Q: A tyrosine on one of the target's helices meets all three binding loops of the starting nanobody. The target is large ribosomal subunit protein uL22 from Mycoplasma mobile.

Target: MESRATVKVQRISARKARLVADLIRYKSANDALSILYNTNKKASALFIKLLNSAVANAINNHGMNNEKLVVEKVLVNEGPTLKRFQPRSQGRAYSIFKRTSHLEIVLKEK

Starting nanobody: QVQLVESGGGLVQAEGSLRLSCLVSGDLFDEGLLGWYRQAPGKQREFVARIYGEYIIYYADSVRGRFTISKDNSKKTLYLQMGSLQPEDTAVYYCRLRYFGDYWGQGTQVTVSS

What kind of evidence are we discussing?

A: Structures and binding outcomes alike are computer predictions, not measurements. Numbering runs sequentially along each chain, without an antibody scheme, and every edit is in the binder.

Q: What comes of arginine 50 to tyrosine, tyrosine 52 to glycine, tyrosine 58 to leucine and phenylalanine 100 to tyrosine?

A: Arg50 hydrogen-bonds to target Asn30 and Ser34, Tyr52 and Phe100 both touch target Tyr37 and Ile48, and Tyr58 lies against target Ala29, Asn30, Asn66 and Glu67. Predicted affinity decreases sharply. No reliable pose emerges, and no single edit can be blamed.

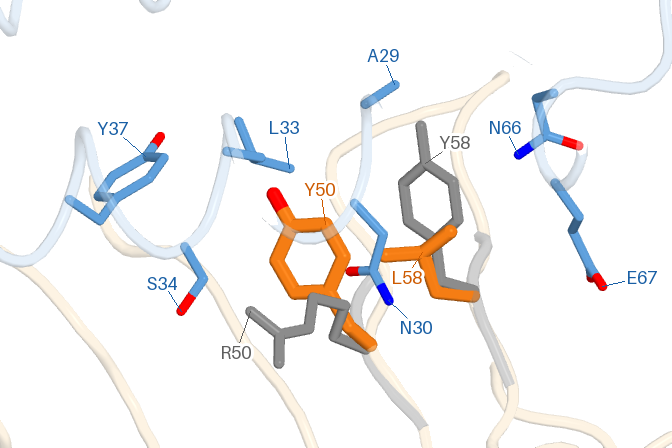
Tyrosine 58 to leucine and arginine 50 to tyrosine are overlaid on the earlier pose, old side chains gray and new ones orange, with target residues including Asn30 and Ser34 in blue. Throughout, dashed lines are the polar contacts of just the one model drawn; the text follows the consensus of the predictions, so the two can differ.

Q: And arginine 98 to glutamate, in CDR3?

A: Arg98 hydrogen-bonds to the side chain and backbone of target Ser34. Computed binding goes up, making this the current lead. Glu98 bonds to both Ser34 and Asn38 of the target, whose hydroxyl and amide probably suit a hydrogen-bond acceptor.

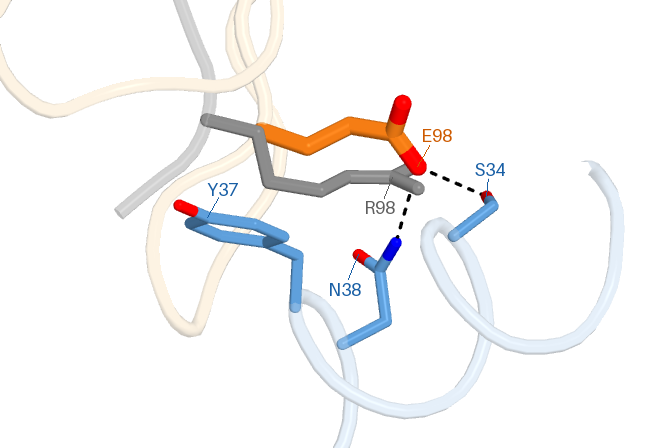
Arginine 98 to glutamate is shown with target Ser34, Tyr37 and Asn38.

Q: What about isoleucine 56 to methionine, in CDR2?

A: Ile56 touches only target Val55 in the current lead. Predicted affinity increases, and the edit is kept. Met56 reaches target Leu33, Leu51, Asn52 and Val55, so a flexible, unbranched chain seems to fit this largely nonpolar patch. Binder Tyr55 also gains hydrogen bonds to target Asn60 and Asn66.

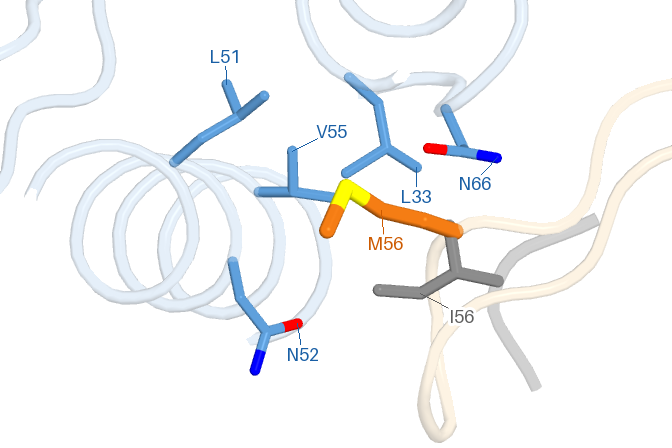
Isoleucine 56 to methionine appears among target Leu33, Leu51, Asn52 and Val55.

Q: How does tyrosine 58 to asparagine fare?

A: Tyr58 rests on target Ala29, Asn30, Asn66 and Glu67, with a hydrogen bond to Asn66. Computed binding goes down steeply. Asn58 retains only target Asn30, suggesting that a small amide cannot span the surface the ring covers.

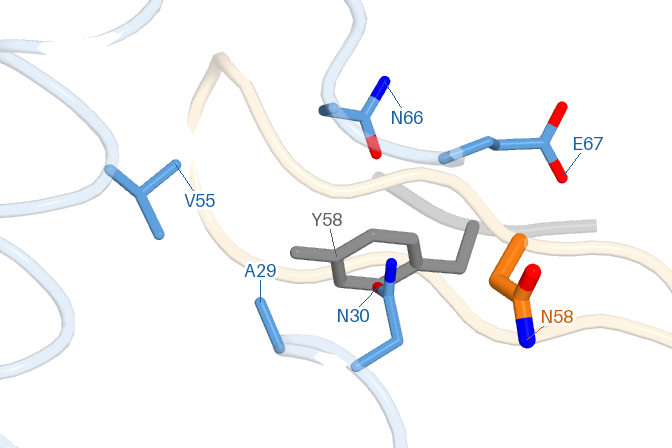
Tyrosine 58 to asparagine is drawn with target Ala29, Asn30, Asn66 and Glu67.

Q: And methionine 56 to tryptophan?

A: Met56 sits in the patch around target Leu51 and Val55. There is a large decrease in predicted affinity. Trp56 keeps those contacts and adds target Ala29, but binder Tyr58 loses Ala29 and its hydrogen bond, while binder Tyr52 loses target Ile48. The bulky ring may crowd its neighbors.

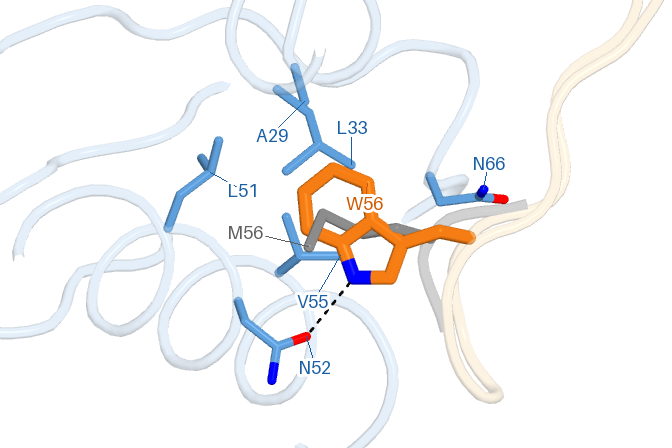
Methionine 56 to tryptophan is shown beside target Ala29, Leu33, Leu51 and Val55.

Q: Suppose a design combines glycine 32 to isoleucine, tyrosine 58 to serine, arginine 96 to tyrosine and aspartate 102 to serine?

A: Gly32 grazes target Tyr37, Arg96 and Asp102 graze target Asn38, and Tyr58 makes its broad contact. Computed binding goes far down, with no dependable pose. Losing the Tyr58 ring is a plausible cause, though it is not isolated here.

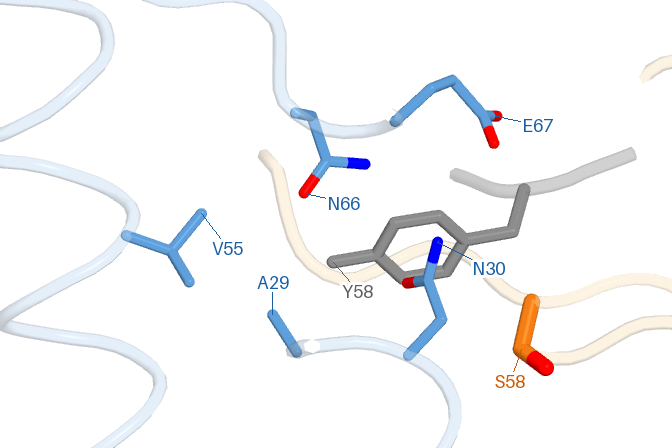
Tyrosine 58 to serine appears with target Ala29, Asn30 and Asn66.

Q: What of leucine 33 to arginine, arginine 50 to valine, tyrosine 55 to asparagine and tyrosine 99 to proline?

A: Binder Leu33 and Tyr99 touch target Tyr37, Arg50 bonds to target Asn30, and Tyr55 covers target Ala56, Ile59 and Asn60. Predicted affinity decreases greatly. The binder's placement is uncertain, so contacts cannot separate the causes.

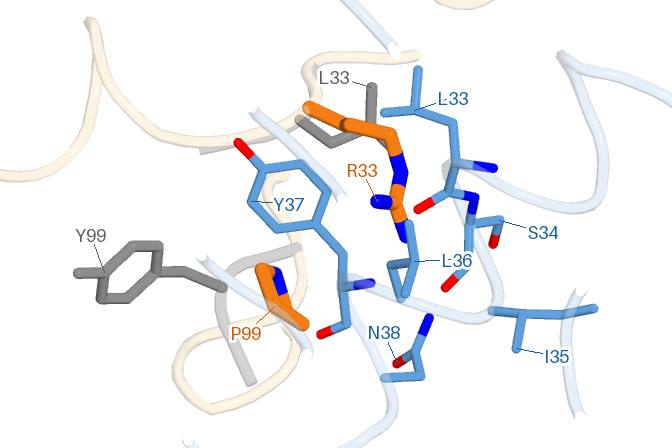
Leucine 33 to arginine and tyrosine 99 to proline are laid onto the earlier pose near target Leu33, Ser34 and Tyr37.

Q: And aspartate 102 to serine alone?

A: Asp102 only brushes target Asn38. Computed binding stays about level, and the current lead stands. Ser102 is just as peripheral, which may explain the tolerance, although some contacts elsewhere drop away.

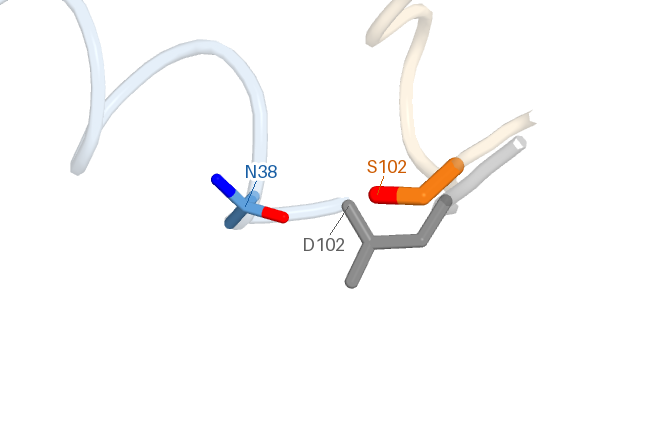
Aspartate 102 to serine is shown with target Asn38.

Q: What happens with glutamate 31 to leucine, leucine 33 to phenylalanine, tyrosine 52 to valine and tyrosine 99 to alanine?

A: All the original residues meet target Tyr37, Glu31 through its backbone. Predicted affinity decreases markedly, and no trustworthy pose remains. Reshaping so much around that tyrosine probably spoils the fit.

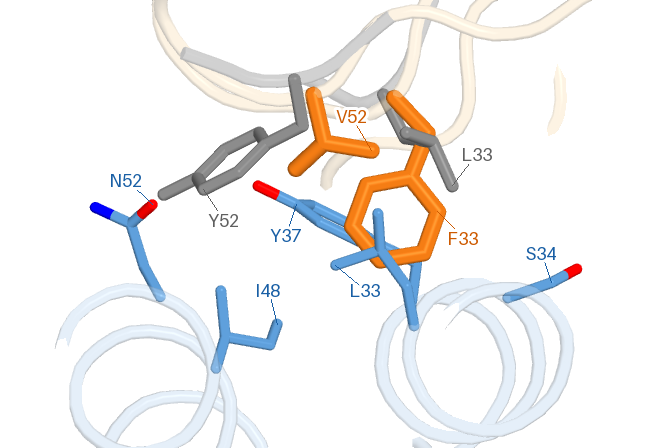
Leucine 33 to phenylalanine and tyrosine 52 to valine are overlaid on the earlier pose by target Tyr37, Ile48 and Asn52.

Q: How about glycine 32 to tyrosine, in CDR1?

A: Gly32 has only a glancing contact with target Tyr37. Computed binding goes down a long way. Tyr32 finds no stable partner, and binder Glu98 loses its bonds to target Ser34 and Asn38. Glycine may permit a loop shape that a large side chain disturbs.

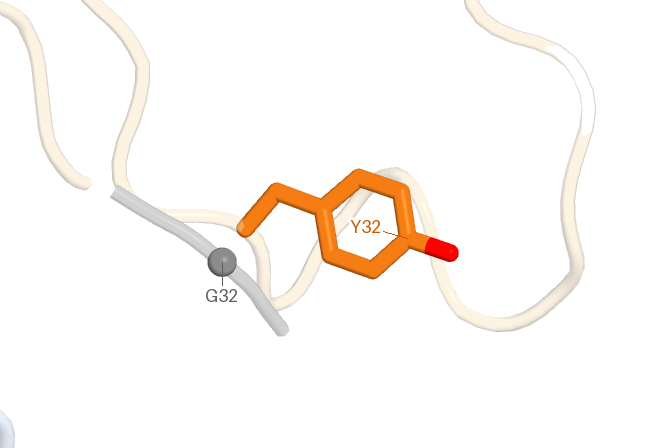
Glycine 32 to tyrosine is shown with the old binder laid onto the new pose and no target residue near enough to draw.

Q: And tyrosine 99 to leucine?

A: Tyr99 leans on target Tyr37. Predicted affinity is essentially unchanged, and the edit is not kept. Leu99 makes the same contact, so a ring seems unnecessary here.

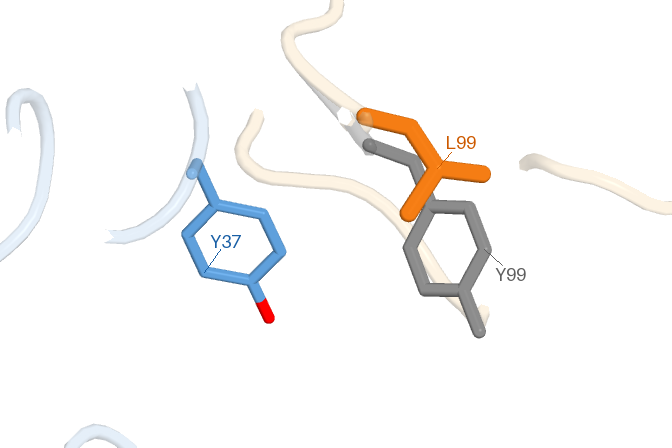
Tyrosine 99 to leucine appears beside target Tyr37.

Q: What about leucine 33 to glutamine, tyrosine 55 to histidine, tyrosine 58 to leucine and tyrosine 99 to proline?

A: Binder Leu33 and Tyr99 contact target Tyr37, while Tyr55 and Tyr58 both bond to target Asn66. Computed binding goes down heavily, leaving no credible pose. Packing is probably disrupted in several places at once.

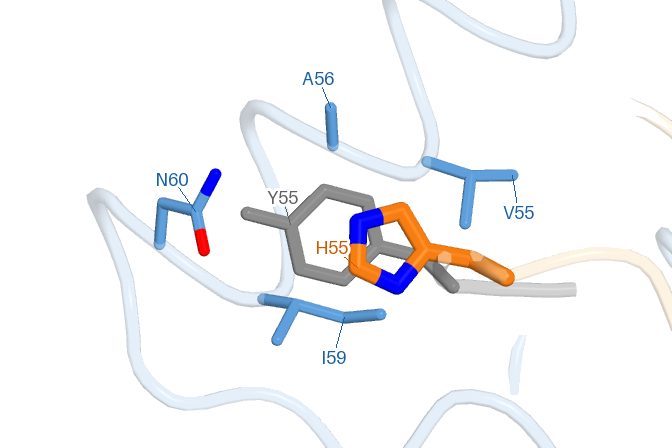
Tyrosine 55 to histidine is drawn with target Ala56, Ile59 and Asn60.

Q: And leucine 33 to glutamate by itself?

A: Binder Leu33 nestles against the target's own Leu33, Ser34 and Tyr37. Predicted affinity decreases drastically, and the binder cannot be placed reliably. Burying a charge against mostly nonpolar neighbors is the likely cost.

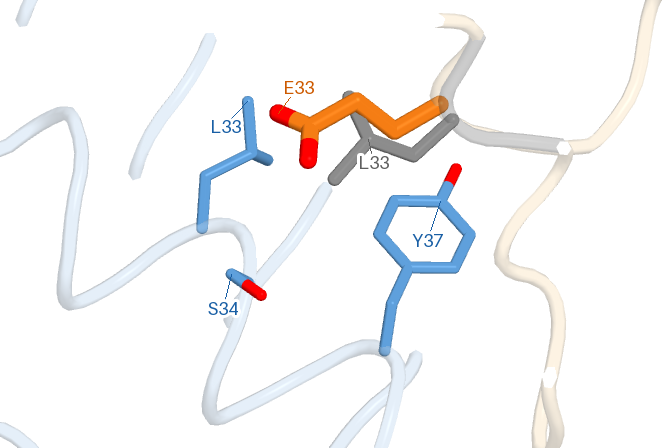
Leucine 33 to glutamate is laid onto the earlier pose near target Leu33, Ser34 and Tyr37.

Q: What comes of arginine 50 to glutamine, glutamate 98 to asparagine, tyrosine 99 to asparagine and aspartate 102 to serine?

A: Arg50 bonds to target Asn30, and Glu98 to target Ser34 and Asn38. Tyr99 touches target Tyr37, and Asp102 skims target Asn38. Computed binding goes up, and the design becomes the current lead with all these edits. Gln50 bonds to target Asn30 and Ser34, while Asn98 lies against target Tyr37 and bonds to Asn38. Asn99 and Ser102 make little or no contact. Neutral amides may suit this uncharged polar strip, but the credit belongs to the set.

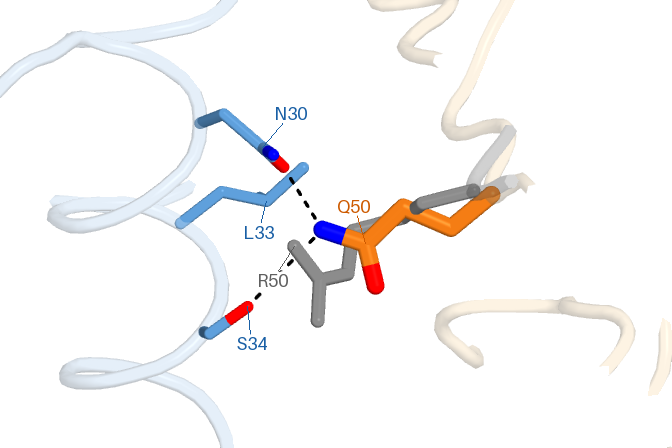
Arginine 50 to glutamine is shown with target Asn30, Leu33 and Ser34.

Q: Then glutamine 50 to methionine?

A: Gln50 links target Asn30 and Ser34. Predicted affinity decreases steeply, without a convincing pose. Methionine is similar in size but lacks the amide, which suggests that the hydrogen bonds matter.

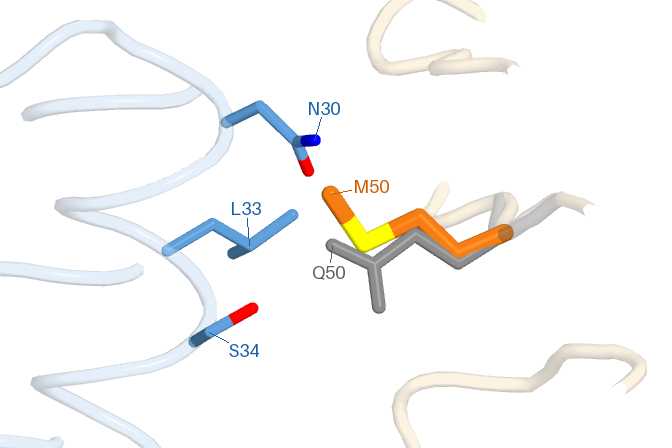
Glutamine 50 to methionine is overlaid on the earlier pose beside target Asn30, Leu33 and Ser34.

Q: How do glutamate 31 to lysine, tyrosine 52 to serine, tyrosine 55 to histidine and tyrosine 58 to aspartate fare together?

A: The Glu31 backbone bonds to target Tyr37, and the binder tyrosines cover a surface that includes target Ile48, Ile59 and Ala29. Computed binding goes down sharply. The pose is unresolved, plausibly because CDR2 loses so much aromatic surface.

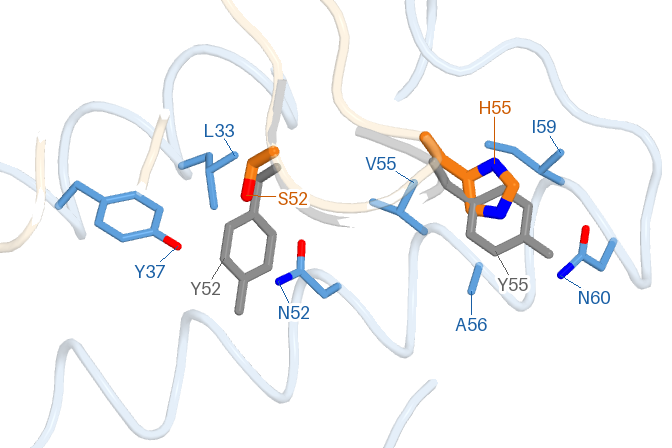
Tyrosine 55 to histidine and tyrosine 52 to serine appear with target Tyr37, Asn52, Ile59 and Asn60.

Q: And tyrosine 52 to isoleucine?

A: Tyr52 contacts target Leu33, Tyr37, Ile48 and Asn52. The decrease in predicted affinity is large. Ile52 keeps target Leu33 and Tyr37 but misses the others, so being nonpolar seems insufficient without the ring's reach.

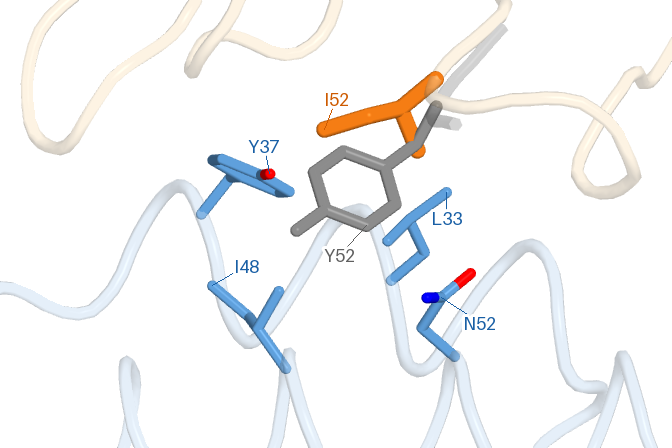
Tyrosine 52 to isoleucine is drawn among target Leu33, Tyr37, Ile48 and Asn52.

Q: What about isoleucine 57 to serine?

A: Ile57 hydrogen-bonds through its backbone to target Asn66. Computed binding holds roughly steady, and the current lead stays. Ser57 keeps the bond, which presumably depends little on the side chain.

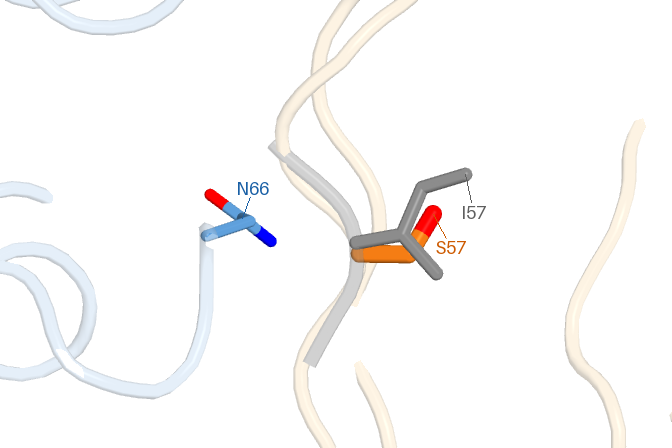
Isoleucine 57 to serine is shown beside target Asn66.

Q: And aspartate 30 to glycine, glutamine 50 to arginine, methionine 56 to leucine and tyrosine 58 to lysine?

A: Asp30 has no lasting contact, Gln50 bonds to target Asn30 and Ser34, Met56 reaches target Leu51 and Asn52, and Tyr58 spans target Ala29, Asn30 and Asn66. Predicted affinity decreases greatly. Among those target partners, Arg50 misses Ser34, Leu56 misses Leu51 and Asn52, and Lys58 keeps only Asn30. A new salt bridge from Lys58 to target Asp31 apparently cannot compensate.

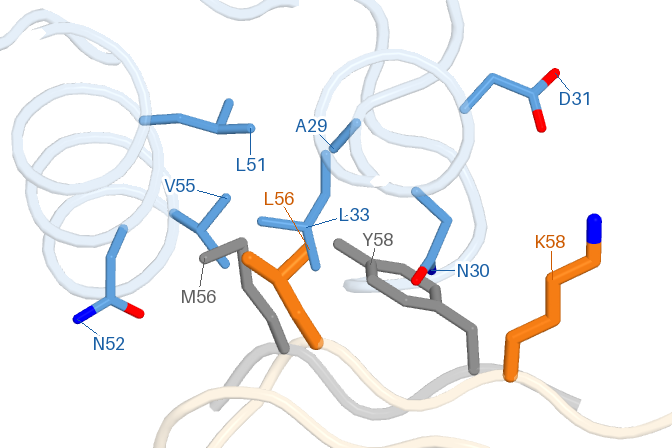
Methionine 56 to leucine and tyrosine 58 to lysine appear with target Asn30, Asp31, Leu51 and Val55.

Q: Which design is best overall?

A: The one carrying Gln50, Met56, Asn98, Asn99 and Ser102. Its predicted affinity is far above that of the start, and its interface is modelled with confidence.

Its sequence: QVQLVESGGGLVQAEGSLRLSCLVSGDLFDEGLLGWYRQAPGKQREFVAQIYGEYMIYYADSVRGRFTISKDNSKKTLYLQMGSLQPEDTAVYYCRLNNFGSYWGQGTQVTVSS

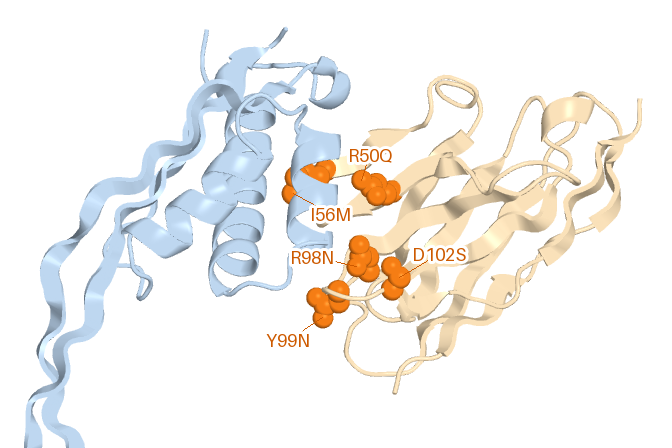
The whole final complex shows the target in pale blue and the binder in pale orange, with side chains that differ from the start as orange spheres.

Q: So what does this target want from a binder?

A: The predictions favor enclosing target Tyr37 with a nonpolar Leu33, an aromatic Tyr52, the Glu31 backbone and Phe100, though Phe100 is never edited alone. In CDR2 they favor flexible Met56 against target Leu51 and Val55, flanked by broad rings at 55 and 58, with firmer evidence for 58. Facing target Asn30, Ser34 and Asn38, they favor hydrogen-bonding partners: glutamine at 50, and asparagine or glutamate at 98.

Binder positions 57, 99 and 102 tolerate some change. The predictions argue against a charge at 33, bulk at 32, tryptophan at 56, methionine at 50, and smaller side chains in place of the rings at 52 and 58.